The starting design is a 66-residue helical minibinder, and its target is an enzyme component of the inner spore coat from Bacillales, possibly a single domain of that protein.

Target: MWFYEKALQFPVRVSKCDVRMAKFLFEAYGGPNGPLSQALCYLNQRYTMPPQVIAILNDIGTEELAHLEMVATMIYKLTKDATVEQLVDAGLGGYYAEHGRDLFYQNAQGVRWTASYIQAVGDPIANLNEDIALEERGRAMYQNLIDLTDDVDLQDALKFLRERDIVHSLRFREAVEILKGEEFETGKE

Starting design: SILDDIAMIRRAADLFRRLGRGEPVSEREFRRTEREDLDYLRRTSLDLYYAFASVFAGFYREFYGN

The two are predicted to dock like this:
């Protein structure tokens, strides 16, 4: 059973200021395959989903908000001591001009988060298959981010997030099987 | 600030998790959290504002409205 605590779900430690890596982490913070998109997808879907899978959507959807908090903390810790010159040199000059030191929901290339990243189509099996695919894309995204840093502490947190997406993908596959099993219930008539 | 953004995320996550698990949450606490989060998001991202508003509305209808 997952529960939300005042502390982060997994410790976020960074070795140094690294604005270049912080820029890449925006792909998780505001990109299509990150925890923000995952959380909103699952929590918006739950309204019309069959009762036997609602708890899975709520548990995973709220866990993804905890993952979003971890990503925000990574970006904060990597940038809190950065000079404006370091931000500009890393390609965040335009970001700084618009947002200063605030965190804003965009991907690594500066594209603002959009509701077009998430789907709910009214069919429970189609929705769960989207959720499986979204978790698989999240796993792949975290692997790409791991490949972009040599900070072992940051890699440990990203590996935790990657492994959680693997678990979530399996849970959604189980949810599909639960619903398909009920579709084959004998007619007793 | 970034820390205020993290606090907003944490409040929403805590609220939705507690409701989904059947823990008691007063309607007053729900509406306060909803107002604080949506006021912030309305000023920062309309796409996120509407997506979160939809989530809050669904939880409200399920647990406080009929």
């Amino acid at each position: 059973m997952w529960f939300y605590e005042k502390a982060l779900q997994f410790p976020v430690r960074v070795s140094k200021c690294d604005v270049r890596m912080a820029k890449f982490l925006f792909e998780a913070y505001g990109g299509p395959n990150g925890p923000l998109s995952q959380a909103l997808c699952y929590l918006n879907q739950r309204y019309t989903m069959p009762p036997q899978v609602i708890a899975i959507l709520n548990d995973i959807g709220t866990e993804e908000l905890a993952h979003l908090e971890m990503v925000a903390t990574m970006i904060y810790k990597l940038t809190k001591d950065a000079t404006v010159e370091q931000l500009v040199d890393a390609g965040l000059g335009g970001y700084y001009a618009e947002h200063g030191r605030d965190l804003f929901y965009q991907n690594a290339q500066g594209v603002r988060w959009t509701a077009s990243y998430i789907q709910a189509v009214g069919d429970p099996i189609a929705n769960l298959n989207e959720d499986i695919a979204l978790e698989e894309r999240g796993r792949a995204m975290y692997q790409n981010l791991i490949d972009l840093t040599d900070d072992v502490d940051l890699q440990d947190a990203l590996k935790f997030l990657r492994e959680r997406d693997i678990v979530h993908s399996l849970r959604f596959r189980e949810a599909v099987e639960i619903l398909k099993g009920e579709e084959f219930e004998t007619g007793k008539e | 600030s970034i820390l205020d953004d993290i606090a907003m995320i944490r409040r929403a996550a805590d609220l939705f998790r507690r409701l989904g698990r059947g823990e008691p949450v007063s309607e007053r606490e729900f509406r306060r959290t909803e107002r604080e989060d949506l006021d912030y998001l309305r000023r920062t991202s309309l796409d996120l504002y509407y997506a979160f508003a939809s989530v809050f509305a669904g939880f409200y209808r399920e647990f406080y409205g009929n």

The binder rests on its first and third helices. The first lies along the target's Thr62, Leu65, Glu69 and Tyr76, while the third covers the target's Leu36, Leu40, Asn44 and Trp113 and reaches Arg46. All structures, and all gains, losses and ties described here, are computed estimates rather than measurements. Each variant is built on and compared with the baseline, the best design so far.

## Variant 1: positions 51 and 55

Alanine 51 goes to glycine and valine 55 to isoleucine. Ala51 packs against the target's Leu40 and Trp113, with a backbone hydrogen bond to Asn44, and Val55 touches Leu43 and Asn44. In the prediction, the pair seems to hurt binding. Ile55 adds contact with the target's Leu40, but Gly51 holds no steady contact. Glycine removes a packing methyl group and favors helices less, a plausible cause, though the edits are not tested separately.

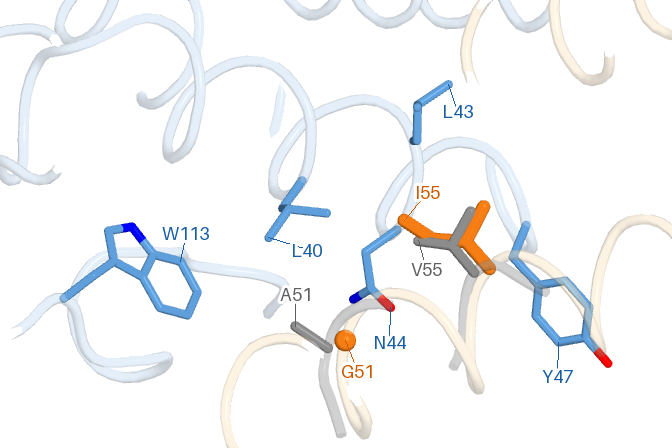
Valine 55 to isoleucine and alanine 51 to glycine near the target's Leu40, Asn44 and Trp113, with old side chains gray, new ones orange and target residues blue. Only one of the repeated predictions is pictured each time, with dashes for its possible hydrogen bonds; the description keeps to bonds found in a majority of the models.

## Variant 2: position 2

Isoleucine 2, which lies against the target's Tyr76 and Leu103, goes to valine. The computed verdict on binding is steady. Valine keeps both partners, suggesting that isoleucine's extra carbon contributes little.

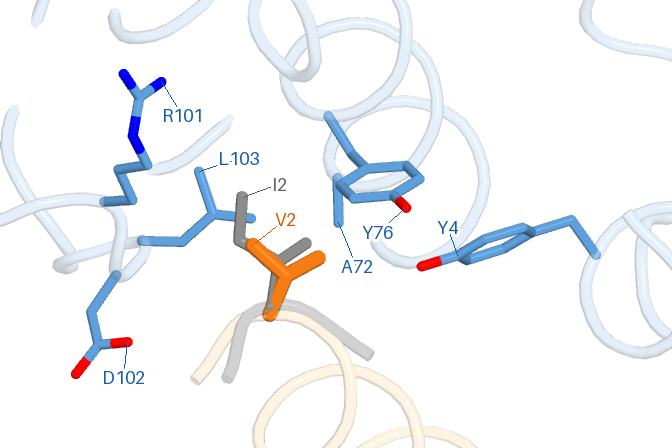
Isoleucine 2 to valine, beside the target's Tyr76 and Leu103.

## Variant 3: position 6

Isoleucine 6, in contact with the target's Glu69 and Ala72, goes to phenylalanine. Affinity is estimated to be close to the baseline's. The ring also reaches the target's Leu68, but the binder's Ile9 loses that residue, so one contact may simply replace another.

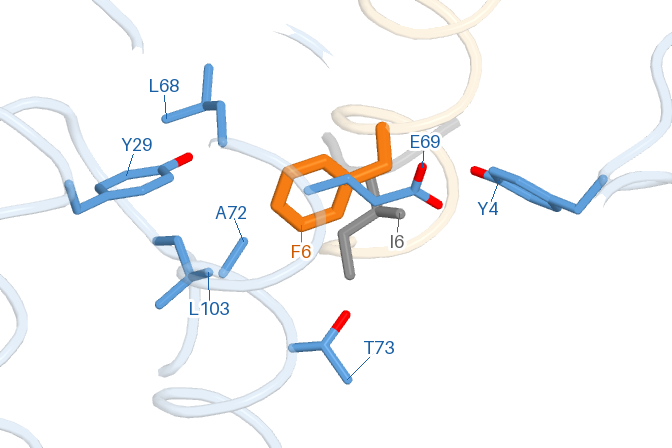
Isoleucine 6 to phenylalanine, near the target's Leu68, Glu69 and Ala72.

## Variant 4: positions 12 and 47

Alanine 12 goes to arginine and aspartate 47 to tyrosine. Ala12 only grazes the target's Leu65, whereas Asp47 packs on Trp113 and Thr114 and hydrogen-bonds to Thr114 and the Ala115 backbone. The edits seem to hurt predicted binding badly, and no reliable pose emerges. Tyrosine probably cannot reproduce the short carboxylate's hydrogen bonds, although Arg12 may share the blame.

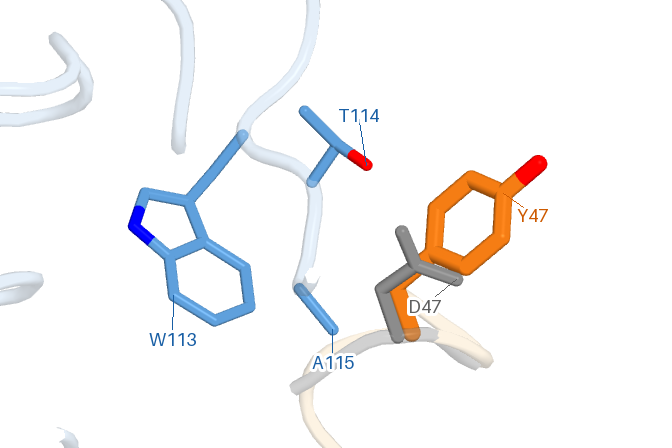
Aspartate 47 to tyrosine, laid onto the earlier design's pose beside the target's Trp113, Thr114 and Ala115.

## Variant 5: position 48

Leucine 48, nestled among the target's Leu36, Tyr105 and Trp113, goes to tyrosine. Modelled binding worsens sharply, and the binder cannot be placed with confidence. This hydrophobic site may suit leucine's shape better than a rigid ring with a polar tip.

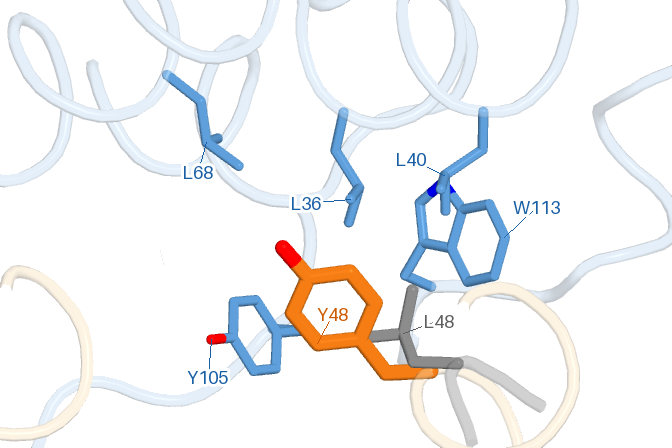
Leucine 48 to tyrosine, among the target's Leu36, Tyr105 and Trp113.

## Variant 6: positions 48 and 55

Leucine 48 and valine 55 each go to tryptophan. The first occupies the same hydrophobic site, and the second meets the target's Leu43 and Asn44. Estimated affinity falls far below the baseline's, again without a dependable pose. Either large ring could hold the third helix away from the target.

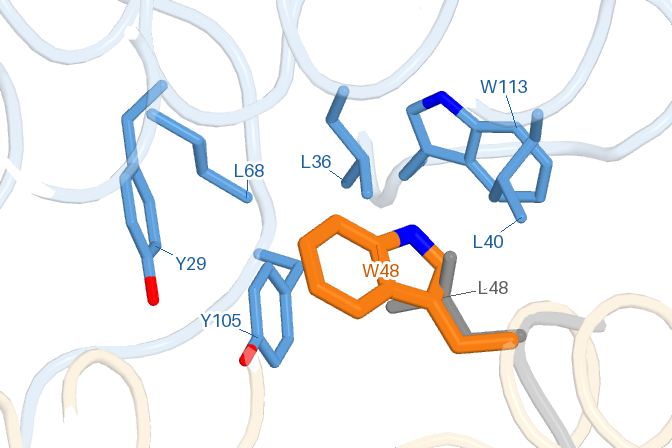
Leucine 48 to tryptophan, laid onto the earlier design's pose near the target's Leu36, Tyr105 and Trp113.

## Variant 7: position 13

Alanine 13, which touches the target's Leu65, goes to arginine. The edit seems to help predicted binding. Arg13 lies along the target's Thr62, Leu65 and Ala66 and hydrogen-bonds to the Thr62 backbone. The gain likely comes from a long side chain that covers surface beyond alanine's reach and ends in a hydrogen-bond donor. This variant becomes the baseline.

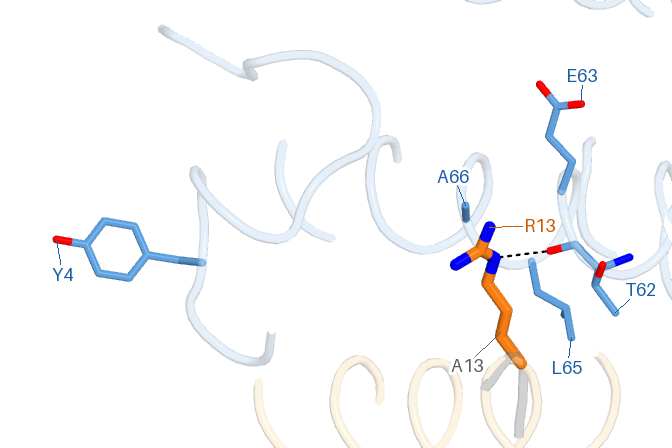
Alanine 13 to arginine, beside the target's Thr62, Leu65 and Ala66.

## Variant 8: positions 12 and 51

Alanine 12, at the margin of the target's Leu65, goes to methionine, and alanine 51, against Leu40 and Trp113, goes to tryptophan. The computed verdict is weaker binding. Met12 remains marginal, while Trp51 extends to the target's Asn44, Ala115 and Ile118. Elsewhere, the binder's Arg13 trades Thr62 for a salt bridge with Glu69, and its Asp5 loses a hydrogen bond to Tyr105. The added bulk may shift the binder, offsetting the new packing.

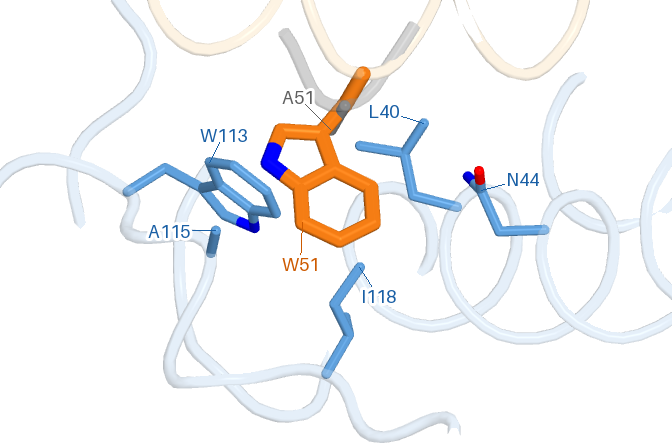
Alanine 51 to tryptophan, near the target's Leu40, Trp113 and Ile118.

## Variant 9: position 17

Arginine 17, which rests on the target's Thr62, goes to proline. Predicted affinity is much lower than the baseline's. Pro17 touches the target's Thr62 and Trp2, but the binder's Arg13 again loses Thr62. Proline lacks the amide hydrogen that a helix needs and probably distorts this stretch; losing arginine's reach may also matter.

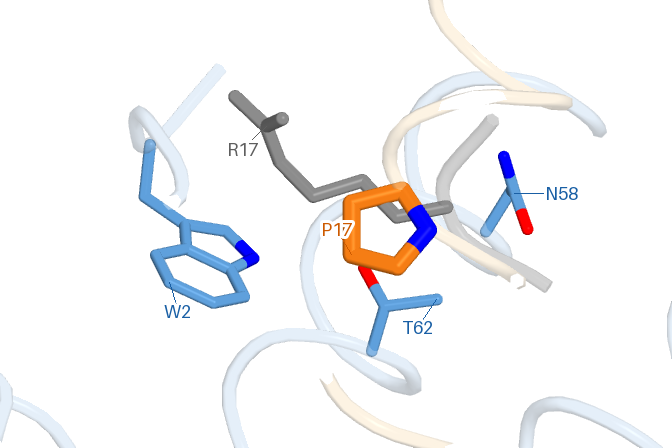
Arginine 17 to proline, near the target's Trp2, Asn58 and Thr62.

## Variant 10: positions 5 and 59

Aspartate 5 goes to asparagine and phenylalanine 59 to tyrosine. Asp5 hydrogen-bonds to the target's Tyr105, and Phe59 packs on Arg46. Together the edits seem to help modelled binding. Asn5 now packs on the target's Tyr105 and hydrogen-bonds to Tyr29 and the Leu103 backbone, while Tyr59 keeps Arg46 and hydrogen-bonds to Asn58. Each edit adds a donor with little change in shape, so either or both could explain the gain. Both enter the baseline.

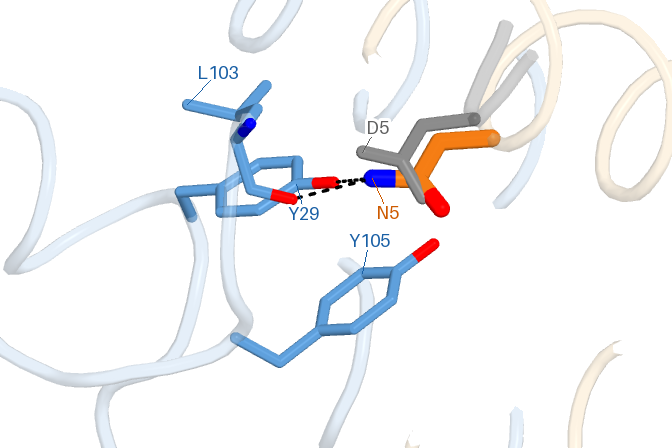
Aspartate 5 to asparagine, beside the target's Tyr29, Leu103 and Tyr105.

## Variant 11: positions 48 and 62

Leucine 48 goes to tyrosine and glutamate 62 to phenylalanine. Leu48 contacts the target's Leu36, Tyr105 and Trp113, and Glu62 forms a salt bridge with Arg46. Computed binding worsens greatly. Tyr48 keeps leucine's partners, but the binder's neighboring Asp47 loses its hydrogen bonds to Thr114 and Ala115, and Phe62 only brushes the target's Arg46 and Ile54. Given variant 5, Tyr48 could account for much of the drop, perhaps compounded by the missing salt bridge.

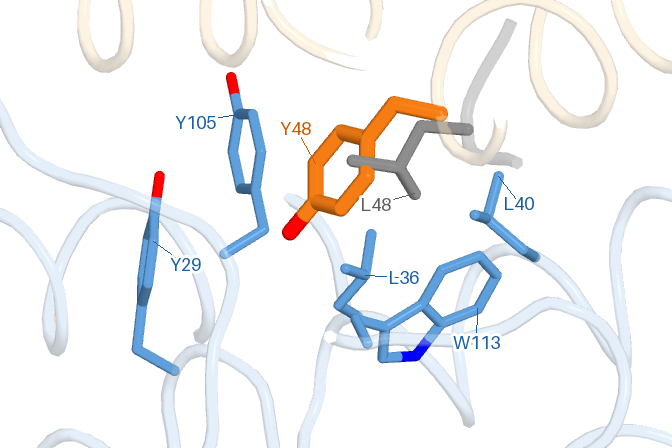
Leucine 48 to tyrosine, with the target's Leu36, Leu40, Tyr105 and Trp113.

## Variant 12: positions 17 and 59

Arginine 17 goes to alanine and tyrosine 59 to valine. Arg17 touches the target's Thr62, while Tyr59 packs on Arg46 and hydrogen-bonds to Asn58. Affinity is estimated to be far below the baseline's. Ala17 scarcely reaches the target, and Val59 keeps Arg46 but loses the hydrogen bond. The binder's Ile6 and Ile9 also slip off Glu69 and Leu65, suggesting that the shorter side chains together loosen the fit.

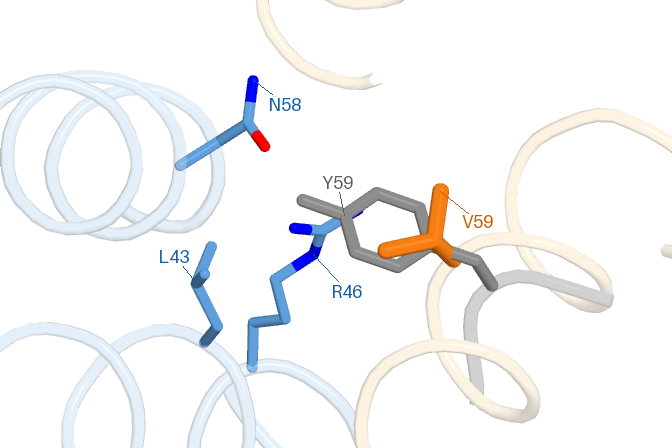
Tyrosine 59 to valine, near the target's Leu43, Arg46 and Asn58.

## Variant 13: positions 2 and 58

Isoleucine 2 goes to tryptophan and glycine 58 to isoleucine. Ile2 contacts the target's Tyr76 and Leu103, and Gly58 only skims Tyr47. The pair seems not to matter for predicted binding. The binder's Trp2 packs on the target's Thr73 and Tyr76 and hydrogen-bonds to the Ala72 backbone, while Ile58 meets Asn44 and Tyr47. However, the binder's Asn5 and Ala51 lose their hydrogen bonds to Leu103 and Asn44, so gains and losses may cancel.

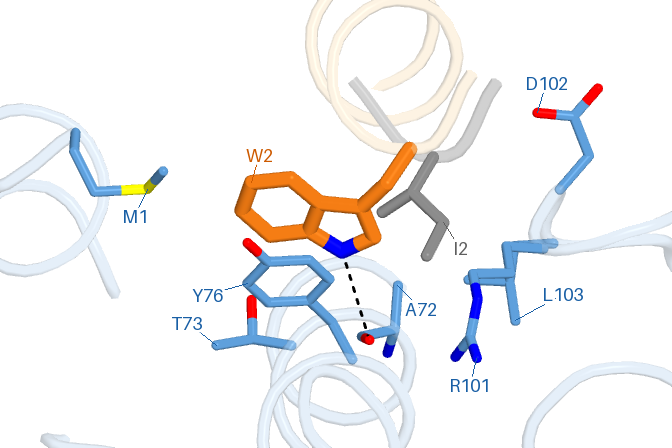
Isoleucine 2 to tryptophan, near the target's Ala72, Thr73 and Tyr76.

## Variant 14: positions 12 and 62

Alanine 12, just touching the target's Leu65, goes to serine, and glutamate 62, paired with the target's Arg46, goes to lysine. The modelled verdict is weaker binding. Ser12 stays peripheral, and Lys62 finds no lasting partner. Replacing a salt bridge with like charges is the likelier cause, though serine's effect is not isolated.

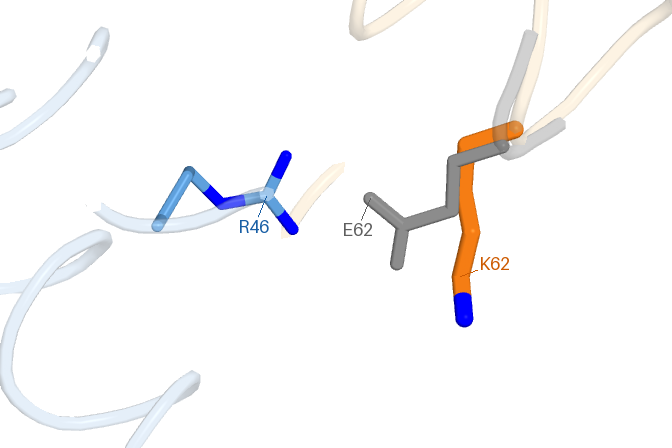
Glutamate 62 to lysine, beside the target's Arg46.

## Variant 15: position 3

Leucine 3, which has no steady target contact in this baseline, goes to tyrosine. Affinity is estimated to be higher than the baseline's. Tyr3 makes only glancing contact with the target's Tyr76, too little to explain the gain. The edit is carried forward.

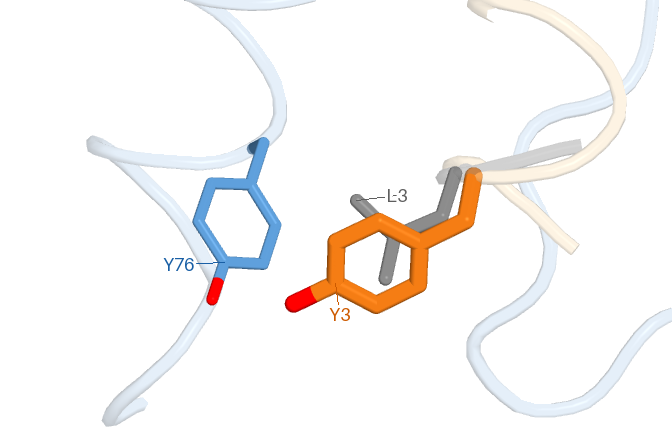
Leucine 3 to tyrosine, near the target's Tyr76.

## Variant 16: positions 51 and 61

Alanine 51 goes to valine and arginine 61 to aspartate. Ala51 packs on the target's Leu40 and Trp113, with a backbone hydrogen bond to Asn44, and Arg61 both packs on and hydrogen-bonds to Tyr47. The edits seem to leave computed binding unchanged. Val51 gains the target's Ala115 and Ile118 but loses the Asn44 bond, and Asp61 loses hold of Tyr47. These effects may balance, and the baseline stands.

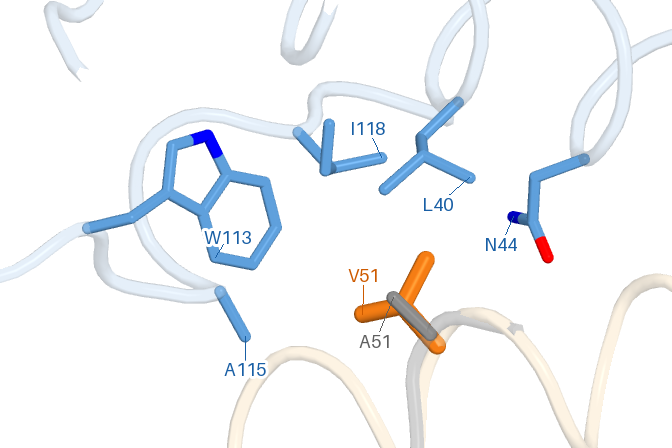
Alanine 51 to valine, near the target's Leu40, Trp113, Ala115 and Ile118.

## What the target wants

The best design is variant 15, carrying Tyr3, Asn5, Arg13 and Tyr59. It is predicted to bind far better than the starting design, with a confidently modelled interface.

Final design: SIYDNIAMIRRARDLFRRLGRGEPVSEREFRRTEREDLDYLRRTSLDLYYAFASVFAGYYREFYGN

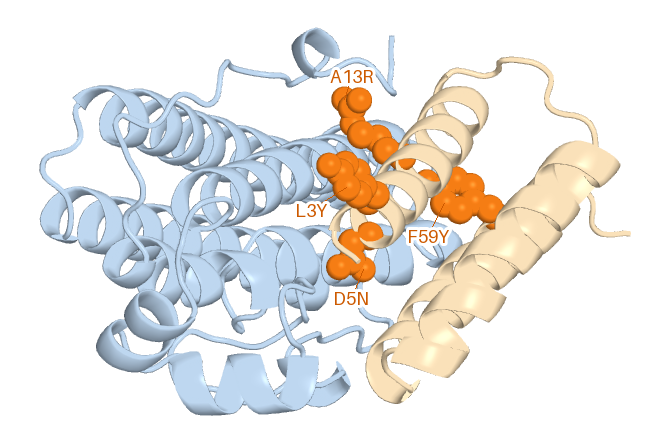
The whole final complex, with the target pale blue, the binder pale orange and side chains that differ from the start as orange spheres.

On the binder's third helix, the predictions favor compact hydrophobic side chains: Leu48 against the target's Leu36, Tyr105 and Trp113, Ala51 or perhaps valine over Leu40, and Val55 against Leu43. Polar partners flank this core, with the binder's Asp47 at the target's Thr114 and Ala115, Tyr59 at Asn58, and Glu62 at Arg46.

On the first helix, they favor arginine at position 13 and, less certainly, 17, both reaching the target's Thr62. They also support Asn5 near the target's Tyr29 and Leu103, tested only alongside Tyr59, and Tyr3 for reasons that remain unclear. Binder positions 2 and 6 tolerate other hydrophobic residues without gain.

The clearest things to avoid are tyrosine at binder position 48 and proline at 17. Paired edits also caution against tryptophan at 48, 51 or 55, glycine at 51, shortening 17 and 59, and removing the carboxylate at 47 or 62. Added contacts are most promising when they leave the existing hydrogen bonds in place.